# Changing a minibinder against a RelE/ParE family toxin

The target is a type II toxin-antitoxin system RelE/ParE family toxin from the Terrabacteria group.

Target sequence: MQRMTDDDHPQPWTVEAWEDSNGRSPFEKWYLKLHENDQAVVDATIEHVLRPLGMDICETEWGKALGEGLYELRIRASLNAILNRGASEDEQVSITGGDKAVLLRIFCTFHGQRVVLLFQGYDKGKDPSHKRQQSEIKKARKHLNAWRKEK

Starting binder sequence: SEILPLKVHYAEMNKRELTANDVRIFLSFLRSRGVDPALGTASEDDFKAFLPHLAEVHAREARQ

Here is the predicted structure of the unmutated complex.
Amino acid sequence: MQRMTDDDHPQPWTVEAWEDSNGRSPFEKWYLKLHENDQAVVDATIEHVLRPLGMDICETEWGKALGEGLYELRIRASLNAILNRGASEDEQVSITGGDKAVLLRIFCTFHGQRVVLLFQGYDKGKDPSHKRQQSEIKKARKHLNAWRKEK
Amino acid sequence: SEILPLKVHYAEMNKRELTANDVRIFLSFLRSRGVDPALGTASEDDFKAFLPHLAEVHAREARQ
Repeated sequence: MQRMTDDDHPQPWTVEAWEDSNGRSPFEKWYLKLHENDQAVVDATIEHVLRPLGMDICETEWGKALGEGLYELRIRASLNAILNRGASEDEQVSITGGDKAVLLRIFCTFHGQRVVLLFQGYDKGKDPSHKRQQSEIKKARKHLNAWRKEK
Repeated sequence: SEILPLKVHYAEMNKRELTANDVRIFLSFLRSRGVDPALGTASEDDFKAFLPHLAEVHAREARQ
């Protein structure tokens, strides 16, 4: 009959959006302004990459440690590429319009028992400058520090 | 992945292709029902319930 161990089917990570002291989530505010196709890419990445891997994204091209507990989820894919990730040949899908490459960054930390806390995202495809990227990292560090003081 | 079964169910019932937004709505719907989309464990009741949910979301978005 079925034999499952934690090694064969590890529990997925819980993904939460950080809220400031006023109950506002910078991640959610950013997400809601995305074009619907980019929202789908974010959702698909969370379900098929972030929740299964958690901190292990840093062992792949999906993740980067930024130091001092700050991490970056790096989306560089289309919807179809994400949905087909790990799928067998007979399970492949192609959503019309889903081949457009999307370039997003989502900043986060890992804590507790398999929890990913999302701080905010930015659309690197619209502004790839190093200056903008450093500004967004600085902002994410402020959010991380604020969260730590609330504990 | 639940996307292939969804595409089959949806195409048979509606005769049109799923959009990226429909996929987004489906993933959110499964999460709200406690179903992990990556595990392929959605029930027939989940697929059956999705279509009226999708229609309601489409109606709400059209009002905006």

All structures and binding effects described here, however plausible, are computed rather than measured.

## 1. P37Q

Problem: The binder's loop residue P37 rests against the target's E47. Is P37Q predicted to favour binding or disfavour it?

Solution: Neither, it seems. Glutamine also lies against E47, which suggests that this contact does not require proline's ring. The starting design remains the baseline.

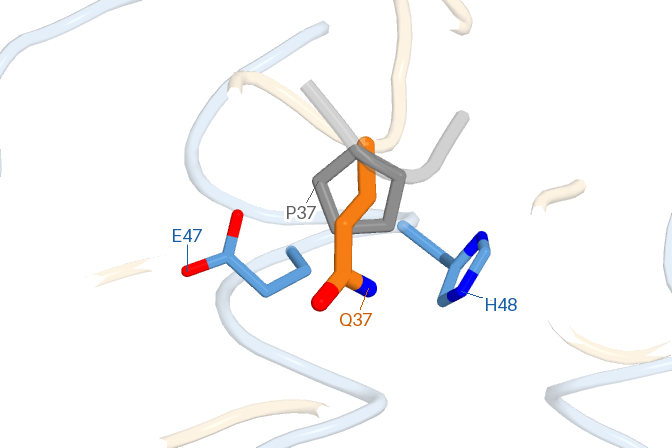
P37Q beside target E47 and H48, with the old side chain in gray, the new one in orange and target residues in blue. Here and below, any dashes link polar atoms that lie close in one sampled model; the discussion ignores those that don't recur across predictions.

## 2. L18P

Problem: L18, in a binder loop, only grazes the target's I95 and T96. With L18P, would the binder be expected to hold the target more firmly?

Solution: No, less firmly, and the change is dropped. No reliable bound arrangement emerges. Proline restricts the backbone and removes an amide hydrogen, so it may disturb the shape this loop needs.

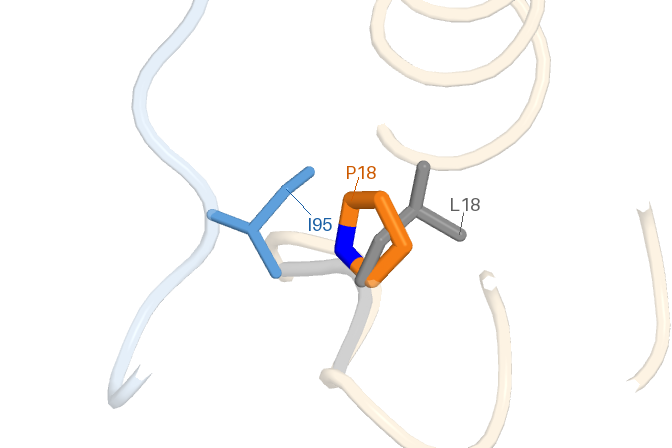
L18P with the target's I95.

## 3. A38F

Problem: The binder's loop residue A38 just reaches the target's E47 and H48. If A38F were the only difference from the baseline, would predicted binding remain the same?

Solution: No, it would increase, and A38F joins the baseline. The ring lies against target E47, H48 and L83, probably burying more nonpolar surface. Two like-charge pairings also disappear: binder D36 with target E47, and binder E61 with target E36.

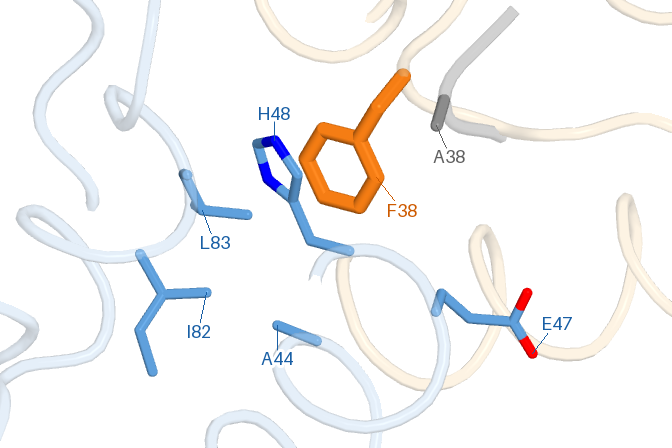
A38F among target A44, E47, H48, I82 and L83.

## 4. R24I

Problem: R24, in the binder's second helix, lies along the target's Q39, A40 and D43. Does R24I make the modelled binder stick better?

Solution: No, predicted binding is far worse, so R24 stays. The variant cannot be placed on the target with confidence. A short, branched hydrocarbon is probably a poor substitute for a long, positively charged side chain beside this partly acidic helix.

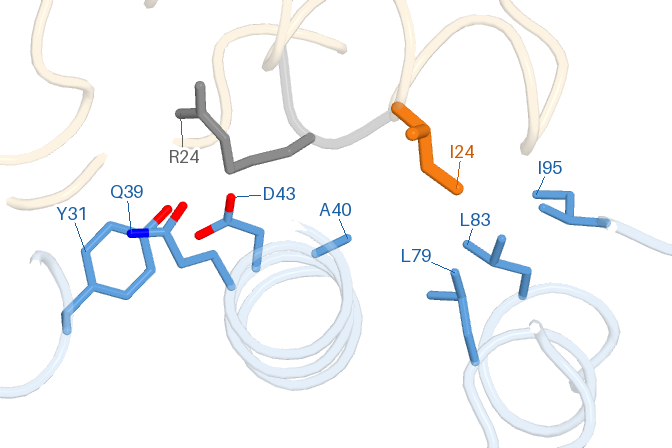
R24I with target residues including Q39, A40 and D43.

## 5. T19N

Problem: T19, in the loop before the binder's second helix, brushes the target's I95. Does T19N weaken or strengthen predicted binding?

Solution: It strengthens it greatly and is carried forward. N19 settles against target T96, and the binder shifts. Binder Y10 gains a hydrogen bond to target H48 and contact with L83, while binder K7 meets target A87. Binder I3 leaves target L83 and V93, and binder L4 leaves E91. Asparagine tolerates backbone shapes that threonine disfavours, which may allow this new seating.

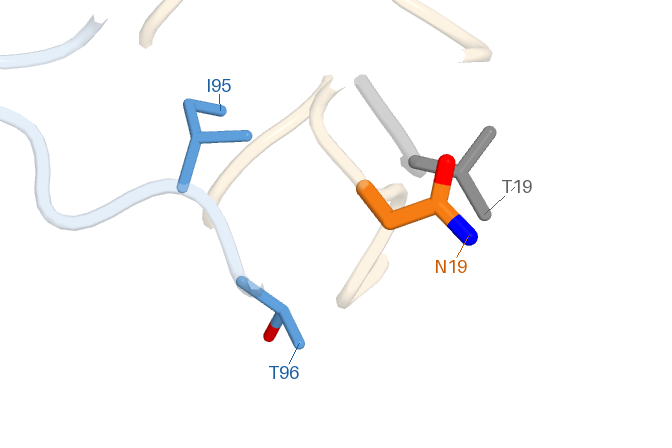
T19N next to target I95 and T96.

## 6. A20Y

Problem: A20, at the start of the binder's second helix, touches target N37 and shares a backbone hydrogen bond with target T96. Does A20Y favour or disfavour computed binding?

Solution: It strongly disfavours it, and A20 is kept. Tyrosine retains both contacts and adds target H35, E36 and G97. However, the binder moves, parting its N14 from target I95 and breaking the hydrogen bond from its N21 to target E36. Making room for the ring seems to cost more than it returns.

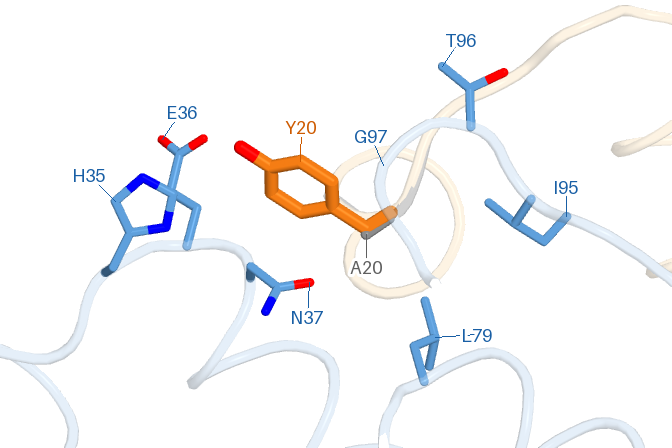
A20Y with target residues including H35, E36, N37, T96 and G97.

## 7. F38H

Problem: In the current baseline, the binder's loop residue F38 sits against target Q11, P12 and P52. Would F38H give a firmer predicted hold?

Solution: No, a much looser one, so the baseline stands. Histidine keeps only P52, perhaps because a polar ring suits this proline-lined patch poorly. Binder L6 gains contact with target H48 and binder L18 a backbone hydrogen bond with T96, but binder N14 loses target I95 and N21 loses its bond to E36.

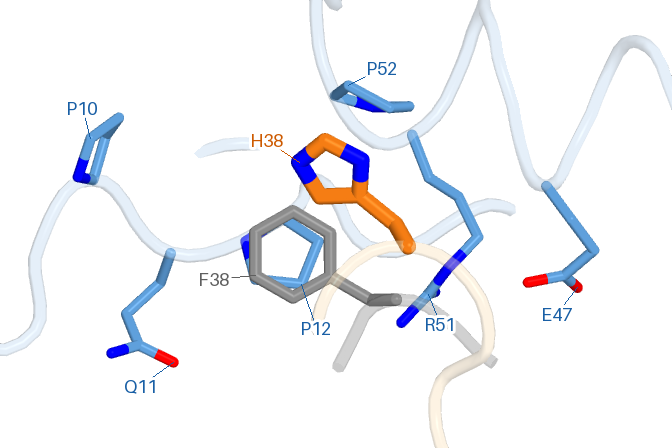
F38H with target residues including Q11, P12 and P52.

## 8. A20P

Problem: The binder's A20 meets target N37 and bonds through its backbone to target T96. With A20P as the sole difference, would modelled binding stay the same?

Solution: No, it would fall sharply, and the change is discarded. Proline touches target N37, L79 and I95, but the T96 bond is gone, plausibly because proline has no amide hydrogen to donate. As with tyrosine, binder N14 loses target I95 and N21 loses its bond to E36, suggesting little tolerance for reshaping this spot.

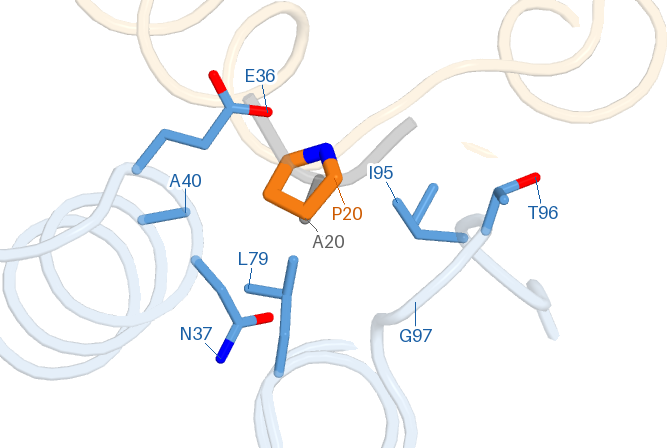
A20P with target residues including N37, L79, I95 and T96.

## 9. N21T

Problem: N21, in the binder's second helix, touches and hydrogen-bonds to the target's E36. Is N21T expected to make the binder stick better?

Solution: No, predicted binding worsens, and N21 remains. Threonine preserves both interactions, so the local contacts do not explain the result. Binder N14 does lose target I95, and threonine's branching may suit the helix less well.

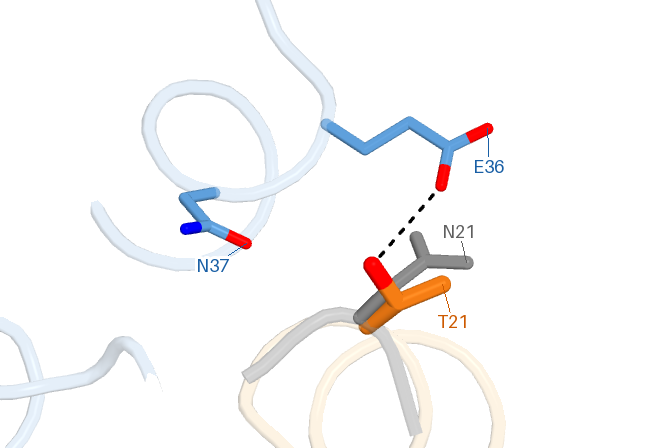
N21T beside target E36 and N37.

## 10. R24F

Problem: The binder's helical R24 now rests on target Q39 and A40. Does R24F weaken or strengthen binding in the prediction?

Solution: It weakens it severely and is not kept. No dependable complex is found. Bulk alone apparently cannot replace arginine, whose flexibility and charge the rigid ring lacks.

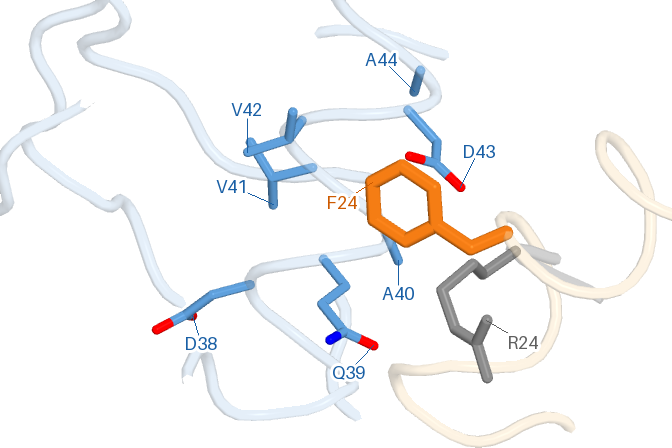
R24F laid onto the earlier design's pose, with target residues including Q39, A40 and D43.

## 11. K7A

Problem: K7, in the binder's first helix, hydrogen-bonds to the backbone of target L83 and R85 and touches A87 and E91. Is K7A predicted to favour binding or disfavour it?

Solution: It disfavours it heavily, so K7 stays. Alanine makes no lasting contact, and the binder shifts. Its L4 and P5 reach target L83 and E91, respectively, but its E2 nears the like-charged E91. Binder Y10 loses its H48 bond and L83 contact, and binder N14 stops resting on target S94. Lysine probably anchors the helix by donating hydrogen bonds to backbone carbonyls.

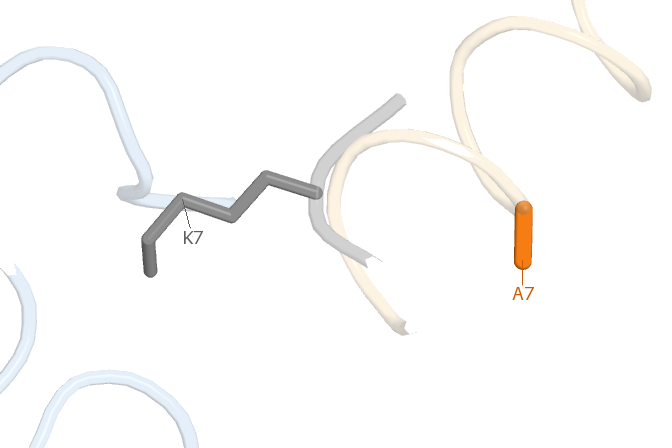
K7A with the old binder laid onto the new pose, where no target residue is near enough to draw.

## 12. N19D

Problem: The binder's loop residue N19 leans on target T96. Would the modelled binder hold on more firmly with N19D?

Solution: No, far less firmly, and N19 is retained. Aspartate still meets T96, and binder L18 gains a backbone hydrogen bond there. Yet binder N21 loses its bond to target E36, and binder L27 leaves target A44. Since the two side chains are similar in shape, the added negative charge or the lost amide donor is the likely cause.

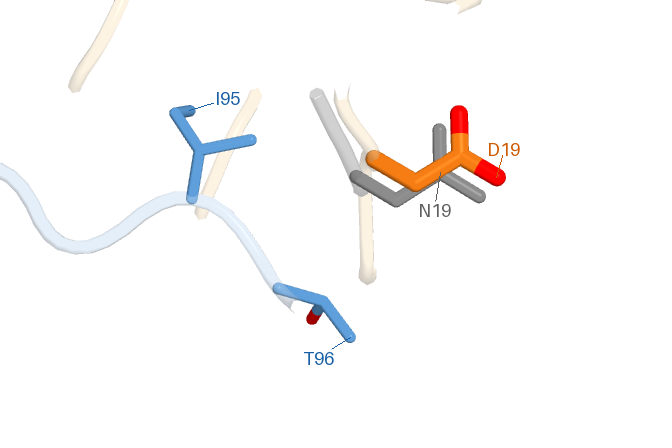
N19D next to target I95 and T96.

## 13. L6N

Problem: L6, in the binder's first helix, makes only glancing contact with target H48. If L6N were the only change, would computed binding hold steady?

Solution: No, it would drop steeply, so L6 stays. Asparagine skims H48 too, but binder N14 no longer rests on target S94 and I95, and binder F38 leaves target P12. Leucine may matter mainly by stabilising its own helix, a job for which asparagine is poorly suited.

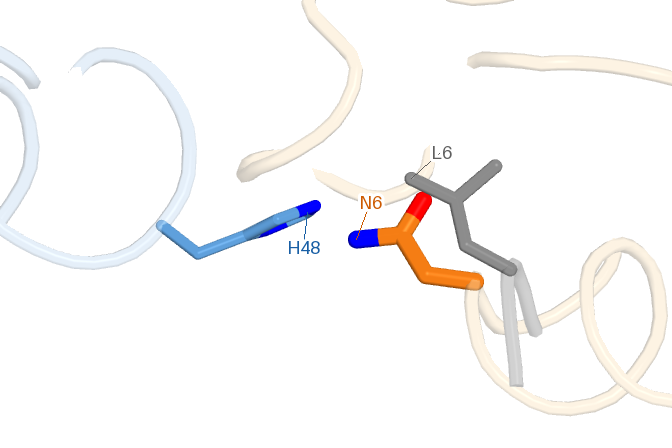
L6N with the target's H48.

## 14. P37N

Problem: The binder's loop residue P37 still sits against target E47. Does P37N make the binder stick better in the prediction?

Solution: No, it makes predicted binding worse and is set aside. Asparagine hardly reaches E47, although binder L39 gains target H9 and binder D36 escapes its like-charge pairing with E47. Glutamine kept the E47 contact at no evident cost on the starting design, so that contact may matter more than proline itself.

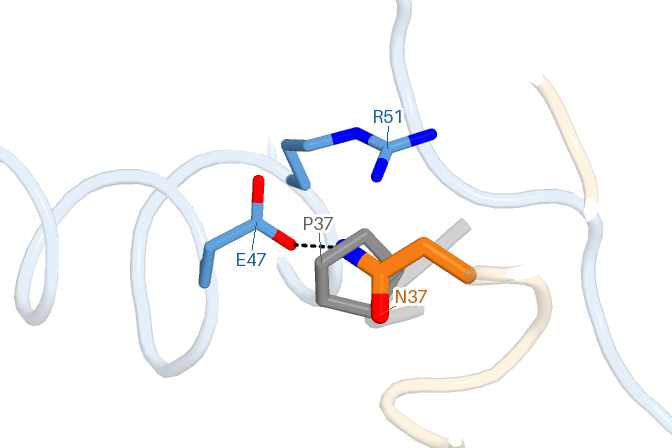
P37N beside target E47 and R51.

## 15. R24T

Problem: The binder's R24 lies across Q39 and A40 of the target's helix. Is R24T expected to weaken or strengthen binding?

Solution: It weakens it greatly, leaving the baseline unchanged. As with isoleucine and phenylalanine, the binder's placement becomes uncertain. Threonine is polar, but presumably lacks the reach or charge needed here.

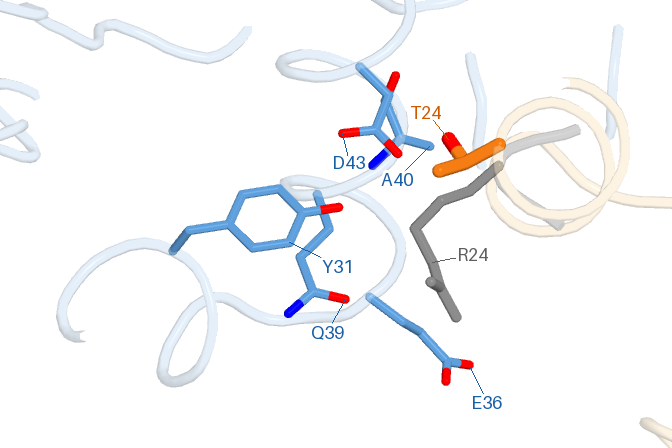
R24T laid onto the earlier design's pose, with target Y31, E36, Q39, A40 and D43.

## 16. F38L

Problem: The binder's F38 contacts target Q11, P12 and P52 from its loop. Does F38L favour or disfavour modelled binding?

Solution: It disfavours it and is not adopted. Leucine keeps both prolines but loses Q11. Binder K7 gains target G86, while binder N14 stops resting on S94. The penalty is smaller than with histidine, which fits a preference for nonpolar side chains here.

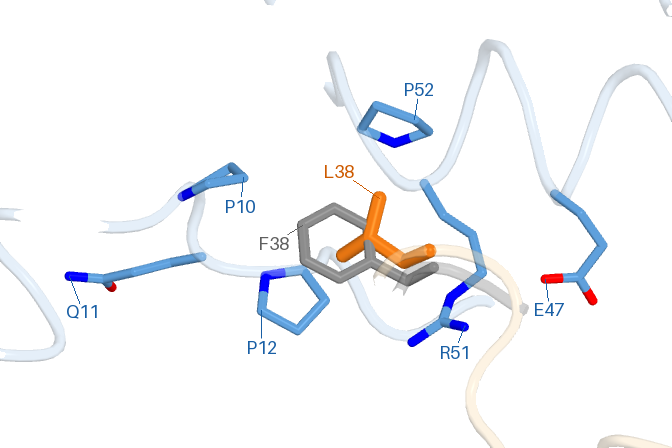
F38L with target residues including Q11, P12 and P52.

## 17. R24H

Problem: R24, on the binder's second helix, touches target Q39 and A40. Would R24H tighten the predicted hold on the target?

Solution: No, it would loosen it greatly, so R24 stays. Histidine touches target A40 and D43 and even hydrogen-bonds to D43, but it loses Q39. Binder N14 and L27 also lose target I95 and A44, respectively. The new bond apparently cannot make up for arginine's length and charge.

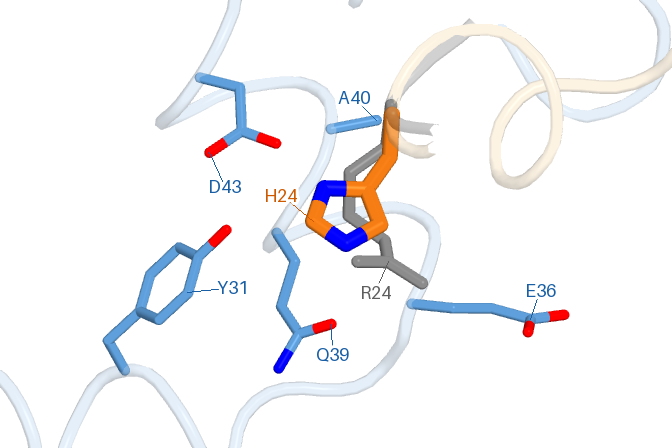
R24H among target Y31, E36, Q39, A40 and D43.

## 18. F38A

Problem: The ring of the binder's F38 lies against target Q11, P12 and P52. If F38A were the only difference from the baseline, would predicted binding remain the same?

Solution: No, it would increase, and the change is kept. Alanine touches target P12 and R51, and binder L39 now reaches P12 as well. The small side chain may let the loop settle closer, though size alone cannot explain why leucine fares worse than phenylalanine. The ring's earlier advantage seems tied to the seating before T19N.

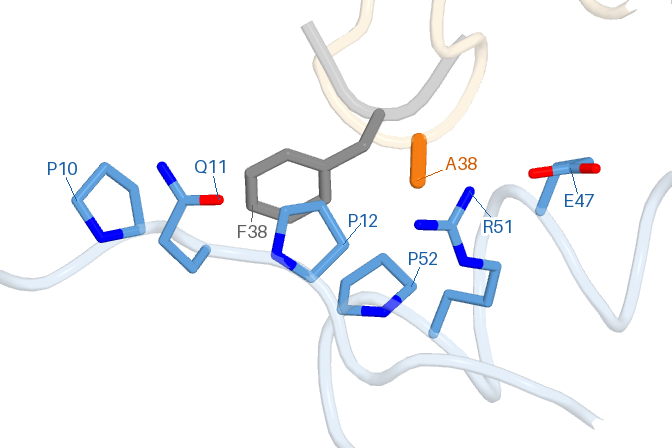
F38A with target residues including P12, R51 and P52.

## The final design

The best design has this sequence: SEILPLKVHYAEMNKRELNANDVRIFLSFLRSRGVDPALGTASEDDFKAFLPHLAEVHAREARQ

Because F38A reverses A38F, it differs from the start only by T19N. That change alone gives far better predicted binding, with a confidently modelled interface.

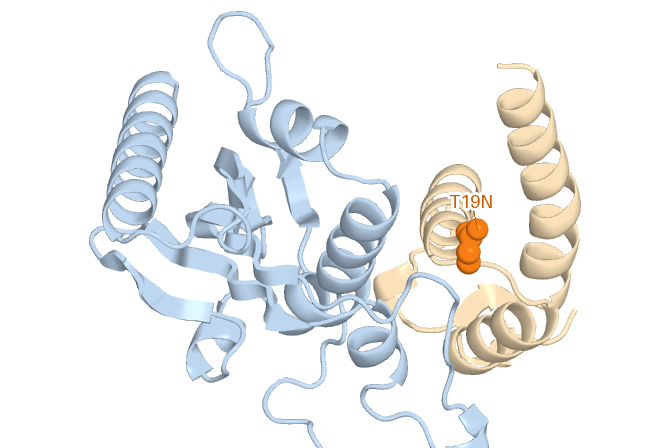
The whole final complex, with the target in pale blue, the binder in pale orange and the side chain that differs from the start as orange spheres.

## What this target wants from a binder

Along the target's stretch from L83 to G97, the predictions favour lysine at binder position 7 to bond with the backbone, neutral asparagine at 19 beside T96, and small alanine at 20 with its backbone free to hydrogen-bond. Binder Y10 against target H48 and L83, and binder N14 against V93, S94 and I95, complete this face, though neither is tested directly.

Against the target's helix from E36 to R51, the predictions favour asparagine at binder position 21, arginine at 24, and a residue at 37 that stays in contact with E47. Binder L27 adds packing, while binder R31 and D36 form salt bridges with target E47 and R51, respectively. With N19 present, alanine is the best residue tried at 38.

The predictions argue against proline at binder position 18 or 20, tyrosine at 20, aspartate at 19, histidine or leucine at 38, and every replacement tried for K7 or R24. They also favour keeping L6 and L18, which scarcely meet the target but may hold the binder in shape.